How does a binder grip a patch made largely of alanine, proline and methionine? These side chains offer little hydrogen bonding, so a partner must fit their shapes and satisfy its own polar groups with exposed backbone or water. The site considered here poses that problem. It spans loops and helices of the bacterial 3-oxoacyl-[acyl-carrier-protein] reductase FabG1, and the binder is a nanobody. Every structure and every mutation's effect below is computed, not measured.

Target sequence: MNCAGIAPAVKTVGKDGAHPLAVFSKVVTVNLVGTFNMIRLAAEAMSRNAPEATGERGVLISTASVAAYDGQIGQAAYAASKGGVVGMTLPIARDLARSGIRNMTIAPGIFGTPMLFAMPQEVQDALAAGVPFPSRLGTPADYAKLVQQILTNEMLNGEVIRLDGAIRLAPK

Starting nanobody: QLQLVESGGGLVQAGGSMRLSCAASGTIDVKFFGWHRQAPGKQRELVAKIYDKITEYDDSVKGRFTISRDNTKNTVYLQMNSLKVEDTAVYYCAAAESIFEEGFYWGQGTQVTVSS

Backbone model:
Amino acid sequence: MNCAGIAPAVKTVGKDGAHPLAVFSKVVTVNLVGTFNMIRLAAEAMSRNAPEATGERGVLISTASVAAYDGQIGQAAYAASKGGVVGMTLPIARDLARSGIRNMTIAPGIFGTPMLFAMPQEVQDALAAGVPFPSRLGTPADYAKLVQQILTNEMLNGEVIRLDGAIRLAPK
Amino acid sequence: QLQLVESGGGLVQAGGSMRLSCAASGTIDVKFFGWHRQAPGKQRELVAKIYDKITEYDDSVKGRFTISRDNTKNTVYLQMNSLKVEDTAVYYCAAAESIFEEGFYWGQGTQVTVSS
């Protein structure tokens, strides 16, 4: 599964005029339409699985972002695309219920990724200090723990979970 | 999508100096820039990074290289002094438009060759 996305930072009106509509459309297409394309194809494949004893045939997990809720200056397209992933979570779960396929979305906060670690240590420390608790960046292990719970707990369905230590992003 | 254009590379004698530039084309001020390099047969490695006014350098270049930026031009510079043959590499500009992985970008690279 290809998980690539894009996040260009473009103000609604900037020095060079109005936000280029093509840039906005590209972000929505890659992040939102691309996610739905993977969901629909994976769900079709899962619908052919033999059900488990509970009737489950599979579970879909998508990644949004806390920017869907707390989007920053320049993030209108990114926030819209991730907000679309959030918004489609419940109706897709309802569509797939008779097939025994669950649909979940995780919205990560600020996670320690190779790209974030390319920033100066002082910047990383300031971002970590902005997380209320735990006062650190999220890790792949934090994400994996939630994935494991989603895989093993069938009552988790049609929901979006912020995994963010109670952070709320500042405007910039 | 953010475009990064490096310039300033070329041939220089050991002990010499060179300044690289990287211009970010886009509509928002870029907060993070970095310089990386890749020598033949080696992996790409971090050289210098800047976020706002905060800088960090790889130990191999401390005291010789200086990263700086011109926020009015969305441009980052790498001043390279006291160049060594070991600094020969393709130098890549990196930039981030956000703290999210999806907003990280690379330039095409510029060759720096240090002759003895």

Numbering runs sequentially along each chain and follows no antibody scheme. All mutations are in the nanobody's binding loops, CDR1 to CDR3, and each trial modifies the current lead, the best design so far. The starting design cannot be placed reliably on the target, so its contacts are unknown.

What happens when F32I+E56S+E102Q+F104V removes two aromatic rings and two negative charges across all three loops?

Result: Predicted binding is about the same, and the starting design stays. The variant's placement is also uncertain, and the mutations could be individually neutral or could offset one another.

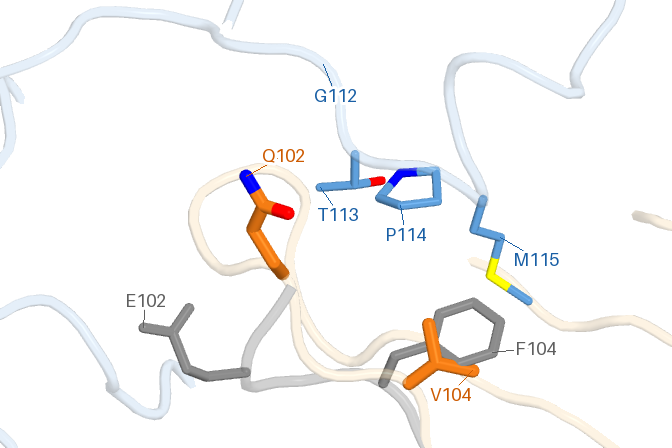
E102Q and F104V beside target T113, P114 and M115, with old side chains gray, new ones orange and target residues blue. Dashes in these pictures mark polar contacts in a single prediction; the text counts only contacts that most of the models share.

Does F32L alone, exchanging a flat ring in CDR1 for a branched hydrocarbon, make a difference?

Result: It is predicted to weaken binding. Leucine keeps the position nonpolar, so size or shape may matter, but there are no dependable contacts to check this against.

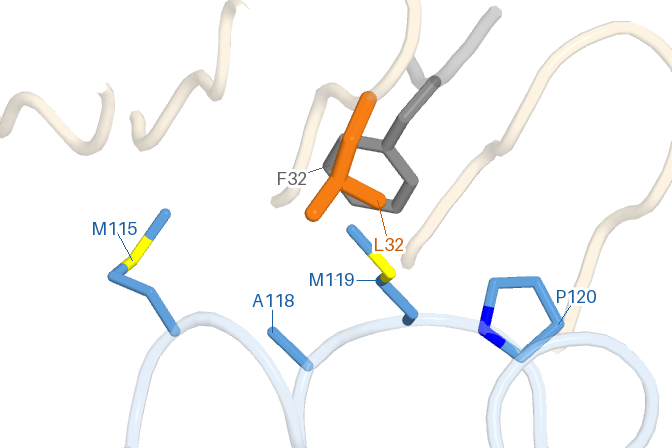
F32L with target M115, A118, M119 and P120.

How does CDR2 respond to E56T, which puts a short, neutral side chain in place of a long acid?

Result: The calculation disfavors it. Lost reach or lost charge could be responsible, and without a reliable pose the cause stays open.

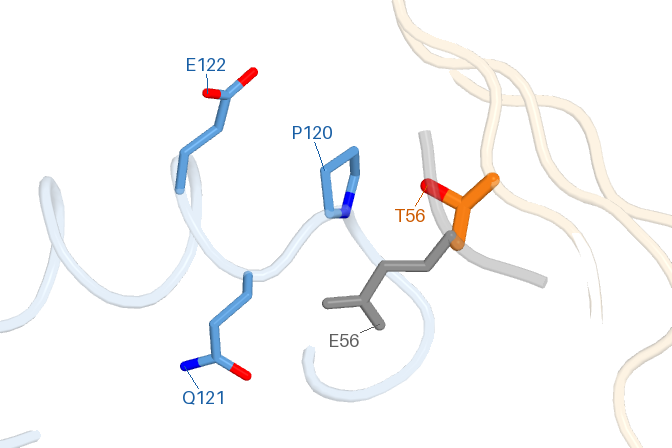
E56T with target P120, Q121 and E122.

What about F32W+K49W+I50L+F104V, which brings tryptophan into CDR1 and CDR2, reshapes a CDR2 isoleucine and shrinks a CDR3 side chain?

Result: This variant is predicted to bind more weakly. Two large rings do not settle the nanobody into a clear position, though no single mutation can be blamed.

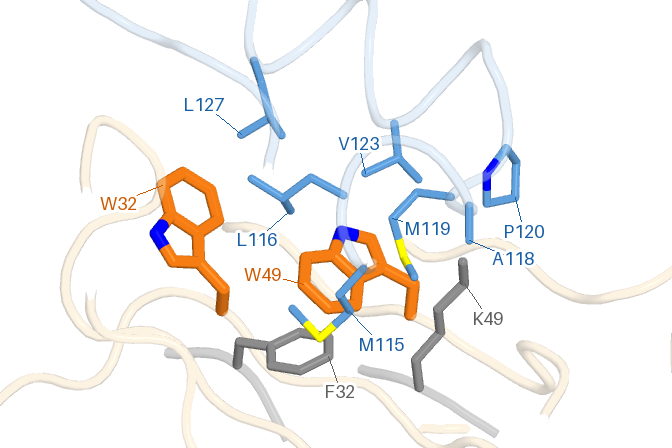
K49W and F32W with target M115, A118, M119, P120 and V123.

Where does F32P+F100V+E101D+Y105F lead, constraining the CDR1 backbone with proline while trimming three CDR3 side chains?

Result: The combination is expected to hurt binding. Altered loop shape and lost aromatic surface are both plausible causes, but the modelled complex is too uncertain to distinguish them.

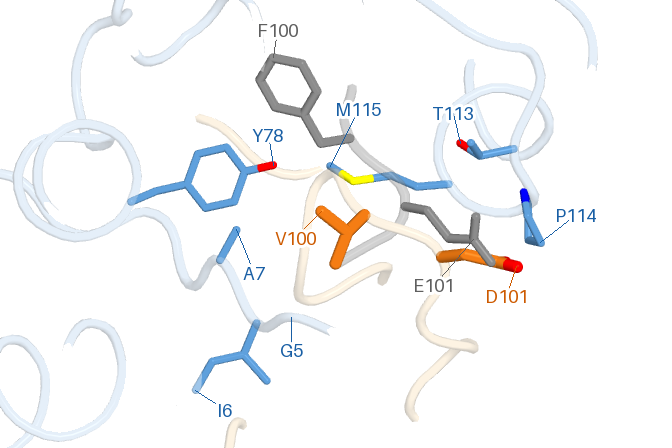
F100V and E101D with target G5, A7, Y78 and M115.

What is the effect of I28V, which shortens a nonpolar CDR1 side chain by one carbon?

Result: Predicted binding is essentially unchanged, so I28 is kept. Valine preserves isoleucine's branching next to the backbone, and the pose remains unresolved.

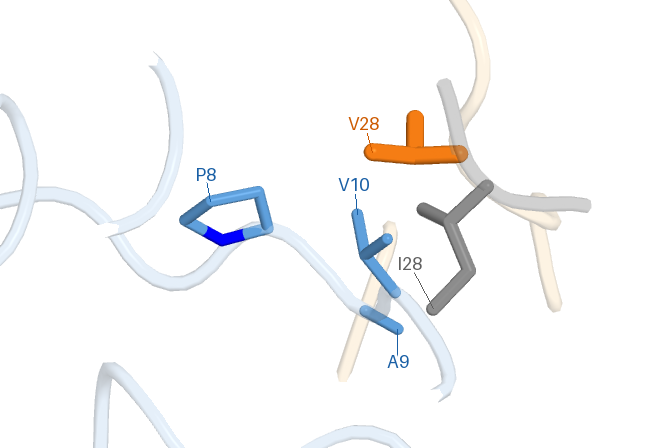
I28V with target P8, A9 and V10.

How does Y51L fare, taking both an aromatic ring and a hydroxyl out of CDR2?

Result: It is predicted to diminish binding. Either feature of tyrosine might be useful here, and no trustworthy contacts are available to say which.

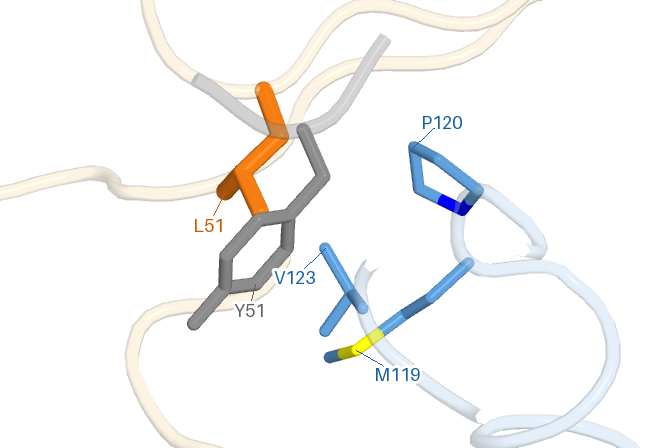
Y51L with target M119, P120 and V123.

What follows from E102S, which replaces a CDR3 glutamate with a small, uncharged serine?

Result: The variant is predicted to bind more tightly and becomes the current lead. It also has a credible pose, in which S102 only grazes target M115. With so little contact, the gain may come from removing an awkward glutamate near a nonpolar surface. Size could count as well as charge, since neutral glutamine brought no gain in the first trial, although other mutations accompanied it.

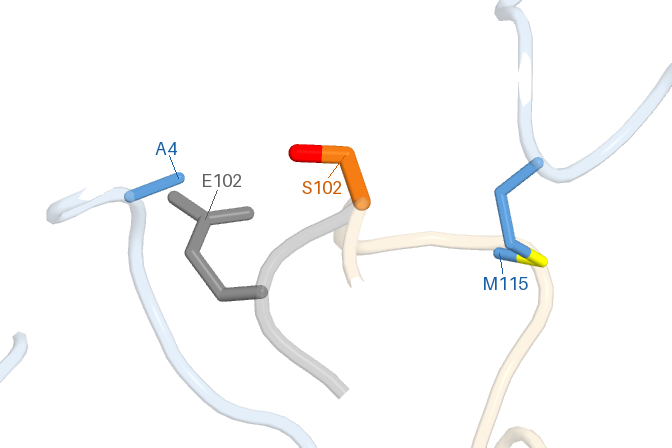
E102S with target A4 and M115.

In this lead, I54 of CDR2 rests against target P120, E122 and V123. What does I54L do by moving the side chain's branch point?

Result: It is predicted to weaken binding sharply, and the pose becomes unreliable. The two residues have the same atoms and similar hydrophobicity, which suggests that this spot is sensitive to shape.

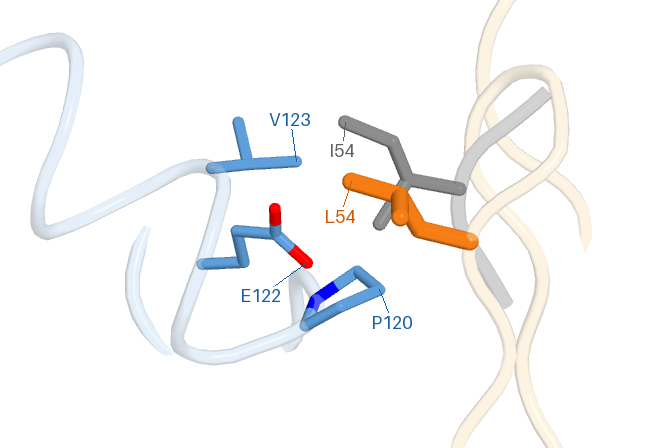
I54L with target P120, E122 and V123.

A96 in CDR3 sits against target M115. How does A96M, with its longer, flexible side chain, compare?

Result: It is disfavored by the calculation, and the nanobody no longer has a clear placement. A likely explanation is that methionine needs more room than this position offers.

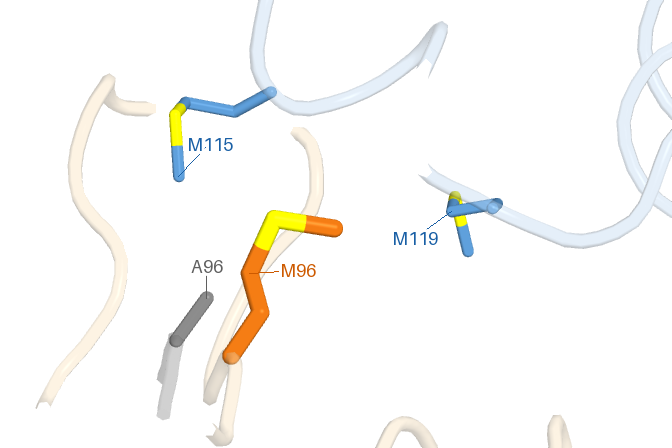
A96M with target M115 and M119.

Further along CDR3, S98 contacts target A7, F100 meets target Y78 and L169, G103 brushes target M115, and F104 lies on target M115 and A118. What comes of S98N+F100P+G103E+F104P?

Result: Binding is predicted to be far weaker, with no dependable pose. Prolines in place of two rings probably remove packing surface and redirect the loop, and replacing glycine may restrict it further. The individual effects cannot be separated.

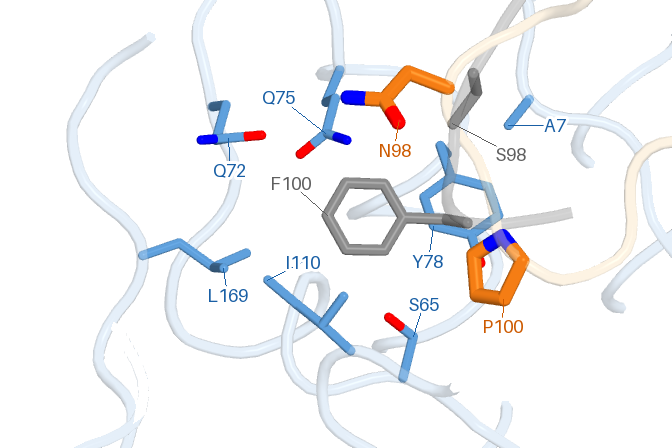
F100P and S98N with target A7, Q75, Y78 and L169.

E56 in CDR2 leans on target P120 and hydrogen-bonds to the backbone of target Q121. How does the nonpolar replacement E56L perform?

Result: It is expected to hurt binding. L56 still meets target P120 but cannot make the hydrogen bond. The nanobody also shifts: its T27 and I28 bond to the backbone of target A9 in place of D29, and I28 moves from target P8 to A9. Together with E56T, this suggests that a long polar side chain suits position 56.

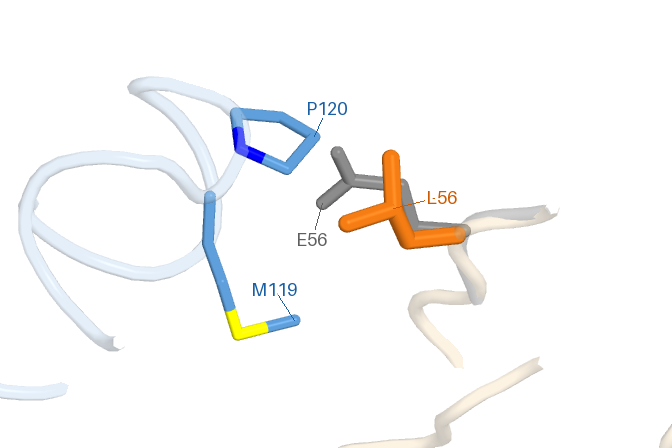
E56L with target M119 and P120.

In CDR1, D29 touches target A9 and pairs with it backbone to backbone, while F32 covers target A118, M119 and P120. In CDR3, G103 and F104 adjoin target M115. What does D29N+F32L+G103R+F104H do?

Result: The calculation strongly disfavors it, and its contacts can no longer be assigned. F32L was unfavorable alone, and bringing arginine and histidine beside a methionine may add to the cost, but this trial isolates none of them.

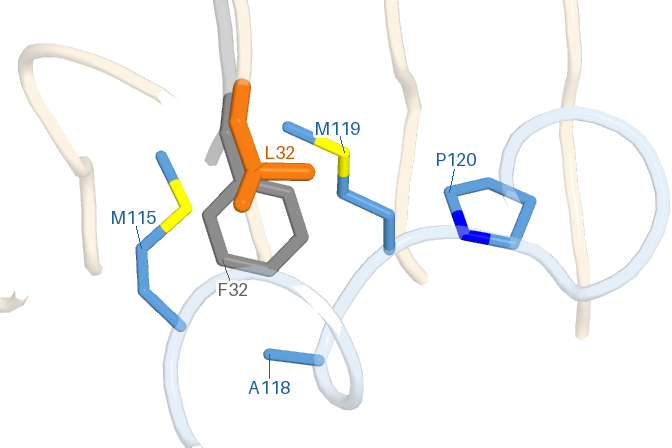
F32L with target M115, A118, M119 and P120.

The nanobody's F32 and E56 contact the target stretch from A118 to Q121, while its A96 meets target M115 and E97, also in CDR3, meets target P8. How does F32Y+E56D+A96I+E97S turn out?

Result: Predicted binding stays about level, and the current lead is retained. S97 hydrogen-bonds to the backbone of target A7 and A9, Y32 and I96 contact target M119 and M115 respectively, and neighboring CDR3 contacts rearrange. The shorter D56 has no steady hold on the target, so gains and losses may be cancelling.

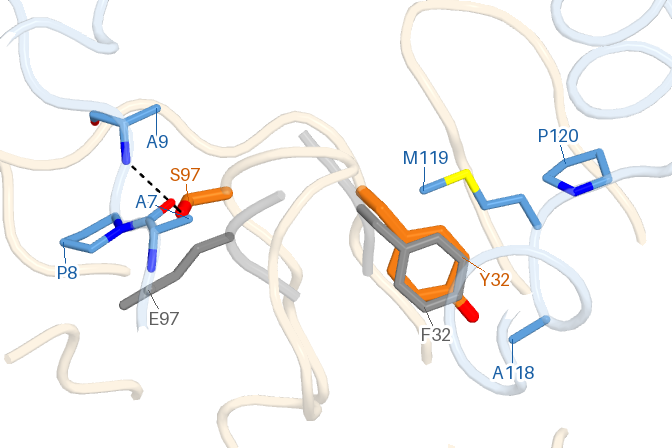
E97S and F32Y with target A7, P8, A9 and M119.

What if I54N places a polar amide where the CDR2 isoleucine meets target P120, E122 and V123?

Result: A large drop in binding is predicted, and the placement turns uncertain. Asparagine is probably a poor partner for proline and valine side chains. Taken with I54L, the result implies that both shape and nonpolar character matter here.

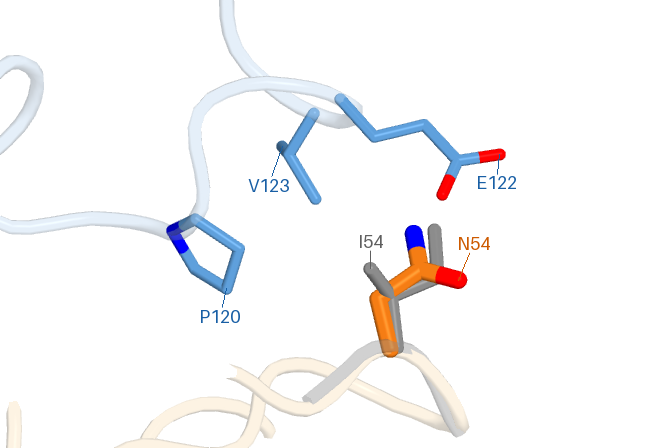
I54N with target P120, E122 and V123.

What does E97S do by itself, replacing the CDR3 glutamate that lies against target P8?

Result: It is predicted to boost binding greatly, and it joins E102S in the current lead. S97 nestles against target A9 and hydrogen-bonds to the backbone of target A7 and A9, while the nanobody's D29, S98 and E101 give up some contact. A short hydroxyl side chain probably fits this exposed backbone better than a long acid does. The outcome also suggests that its three earlier companions, taken together, masked the benefit.

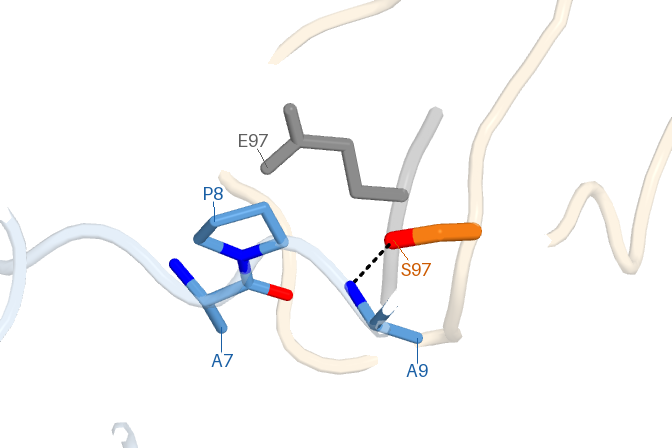
E97S with target A7, P8 and A9.

In CDR1, I28 now touches target P8, D29 bonds to the backbone of target A9 and touches target K11, and F32 meets target M119. K49 in CDR2 lies along target A118 to P120, bonding to the backbone of A118 and M119. What is the effect of I28L+D29I+F32Y+K49R?

Result: The set is predicted to strengthen binding, and all four mutations are carried forward. L28 reaches target V10 as well as P8. I29 keeps the backbone pairing, which needs no particular side chain, and contacts target A9, K11 and I73. Y32 stays on target M119. R49 retains lysine's packing and its bond to target A118 but not to M119, and S97 loses its bond to target A7. Broader nonpolar contact from CDR1 may outweigh those losses, although the credit belongs to the set.

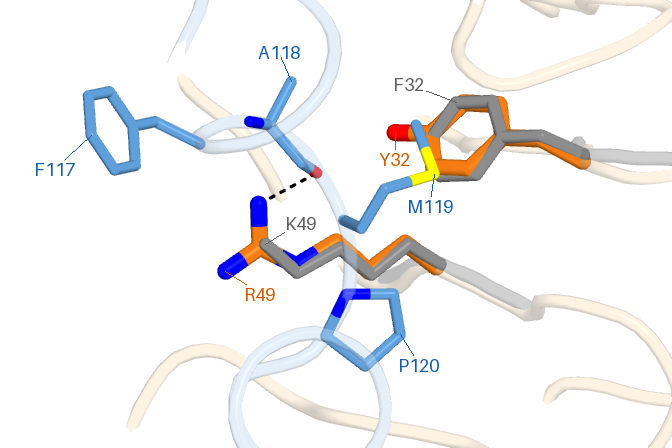
K49R and F32Y with target F117, A118, M119 and P120.

E101 in CDR3 rests on target A7. What happens when E101R reverses its charge?

Result: The variant is predicted to bind much more weakly and is set aside. R101 only skims the target from N2 to A7. Arginine's length or positive charge may prevent a close fit, but these contacts alone do not explain so large a loss.

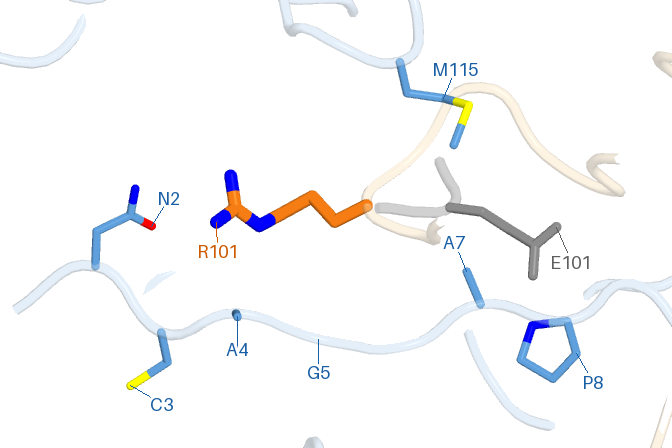
E101R with target N2, C3, A4, G5 and A7.

The best design in the series carries I28L+D29I+F32Y+K49R+E97S+E102S. Its interface is modelled with confidence, and it is predicted to bind far more tightly than the start.

Final nanobody: QLQLVESGGGLVQAGGSMRLSCAASGTLIVKYFGWHRQAPGKQRELVARIYDKITEYDDSVKGRFTISRDNTKNTVYLQMNSLKVEDTAVYYCAAASSIFESGFYWGQGTQVTVSS

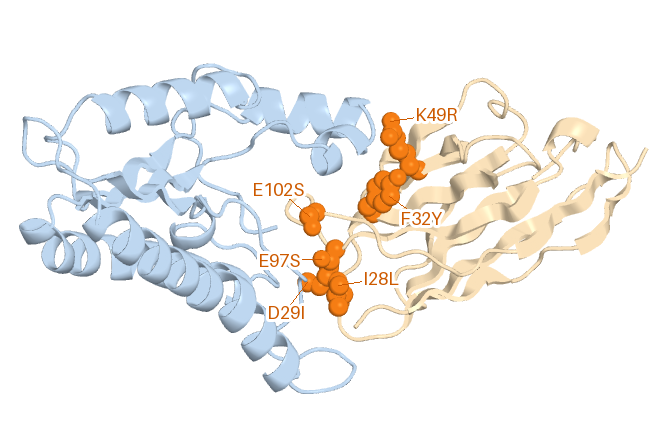
The whole final complex, with the target pale blue, the nanobody pale orange and side chains that differ from the start as orange spheres.

For this target, the predictions favor closely fitted nonpolar packing across the stretch from M115 to L127. The nanobody supplies it through aromatic Y32, Y51 and F104 and aliphatic I54, A96 and I99. Single mutations support a ring over leucine at 32 and 51, isoleucine over leucine or asparagine at 54, and alanine over methionine at 96. On the target's loops, the favored design sets hydrophobic L28 and I29 against target P8 to K11 and I73, and F100 against target Q75, though these choices were tested only in groups.

The favored polar contacts go to the target's backbone: a short serine at 97 reaches target A9, while the long side chains of R49 and E56 reach target A118 and Q121. The calculation prefers serine to glutamate at both 97 and 102, yet prefers glutamate to threonine or leucine at 56 and to arginine at 101, so acids are best judged one position at a time. It also argues against rewriting CDR3 with prolines, or with a bulky charged residue at 103 alongside the loss of the ring at 104.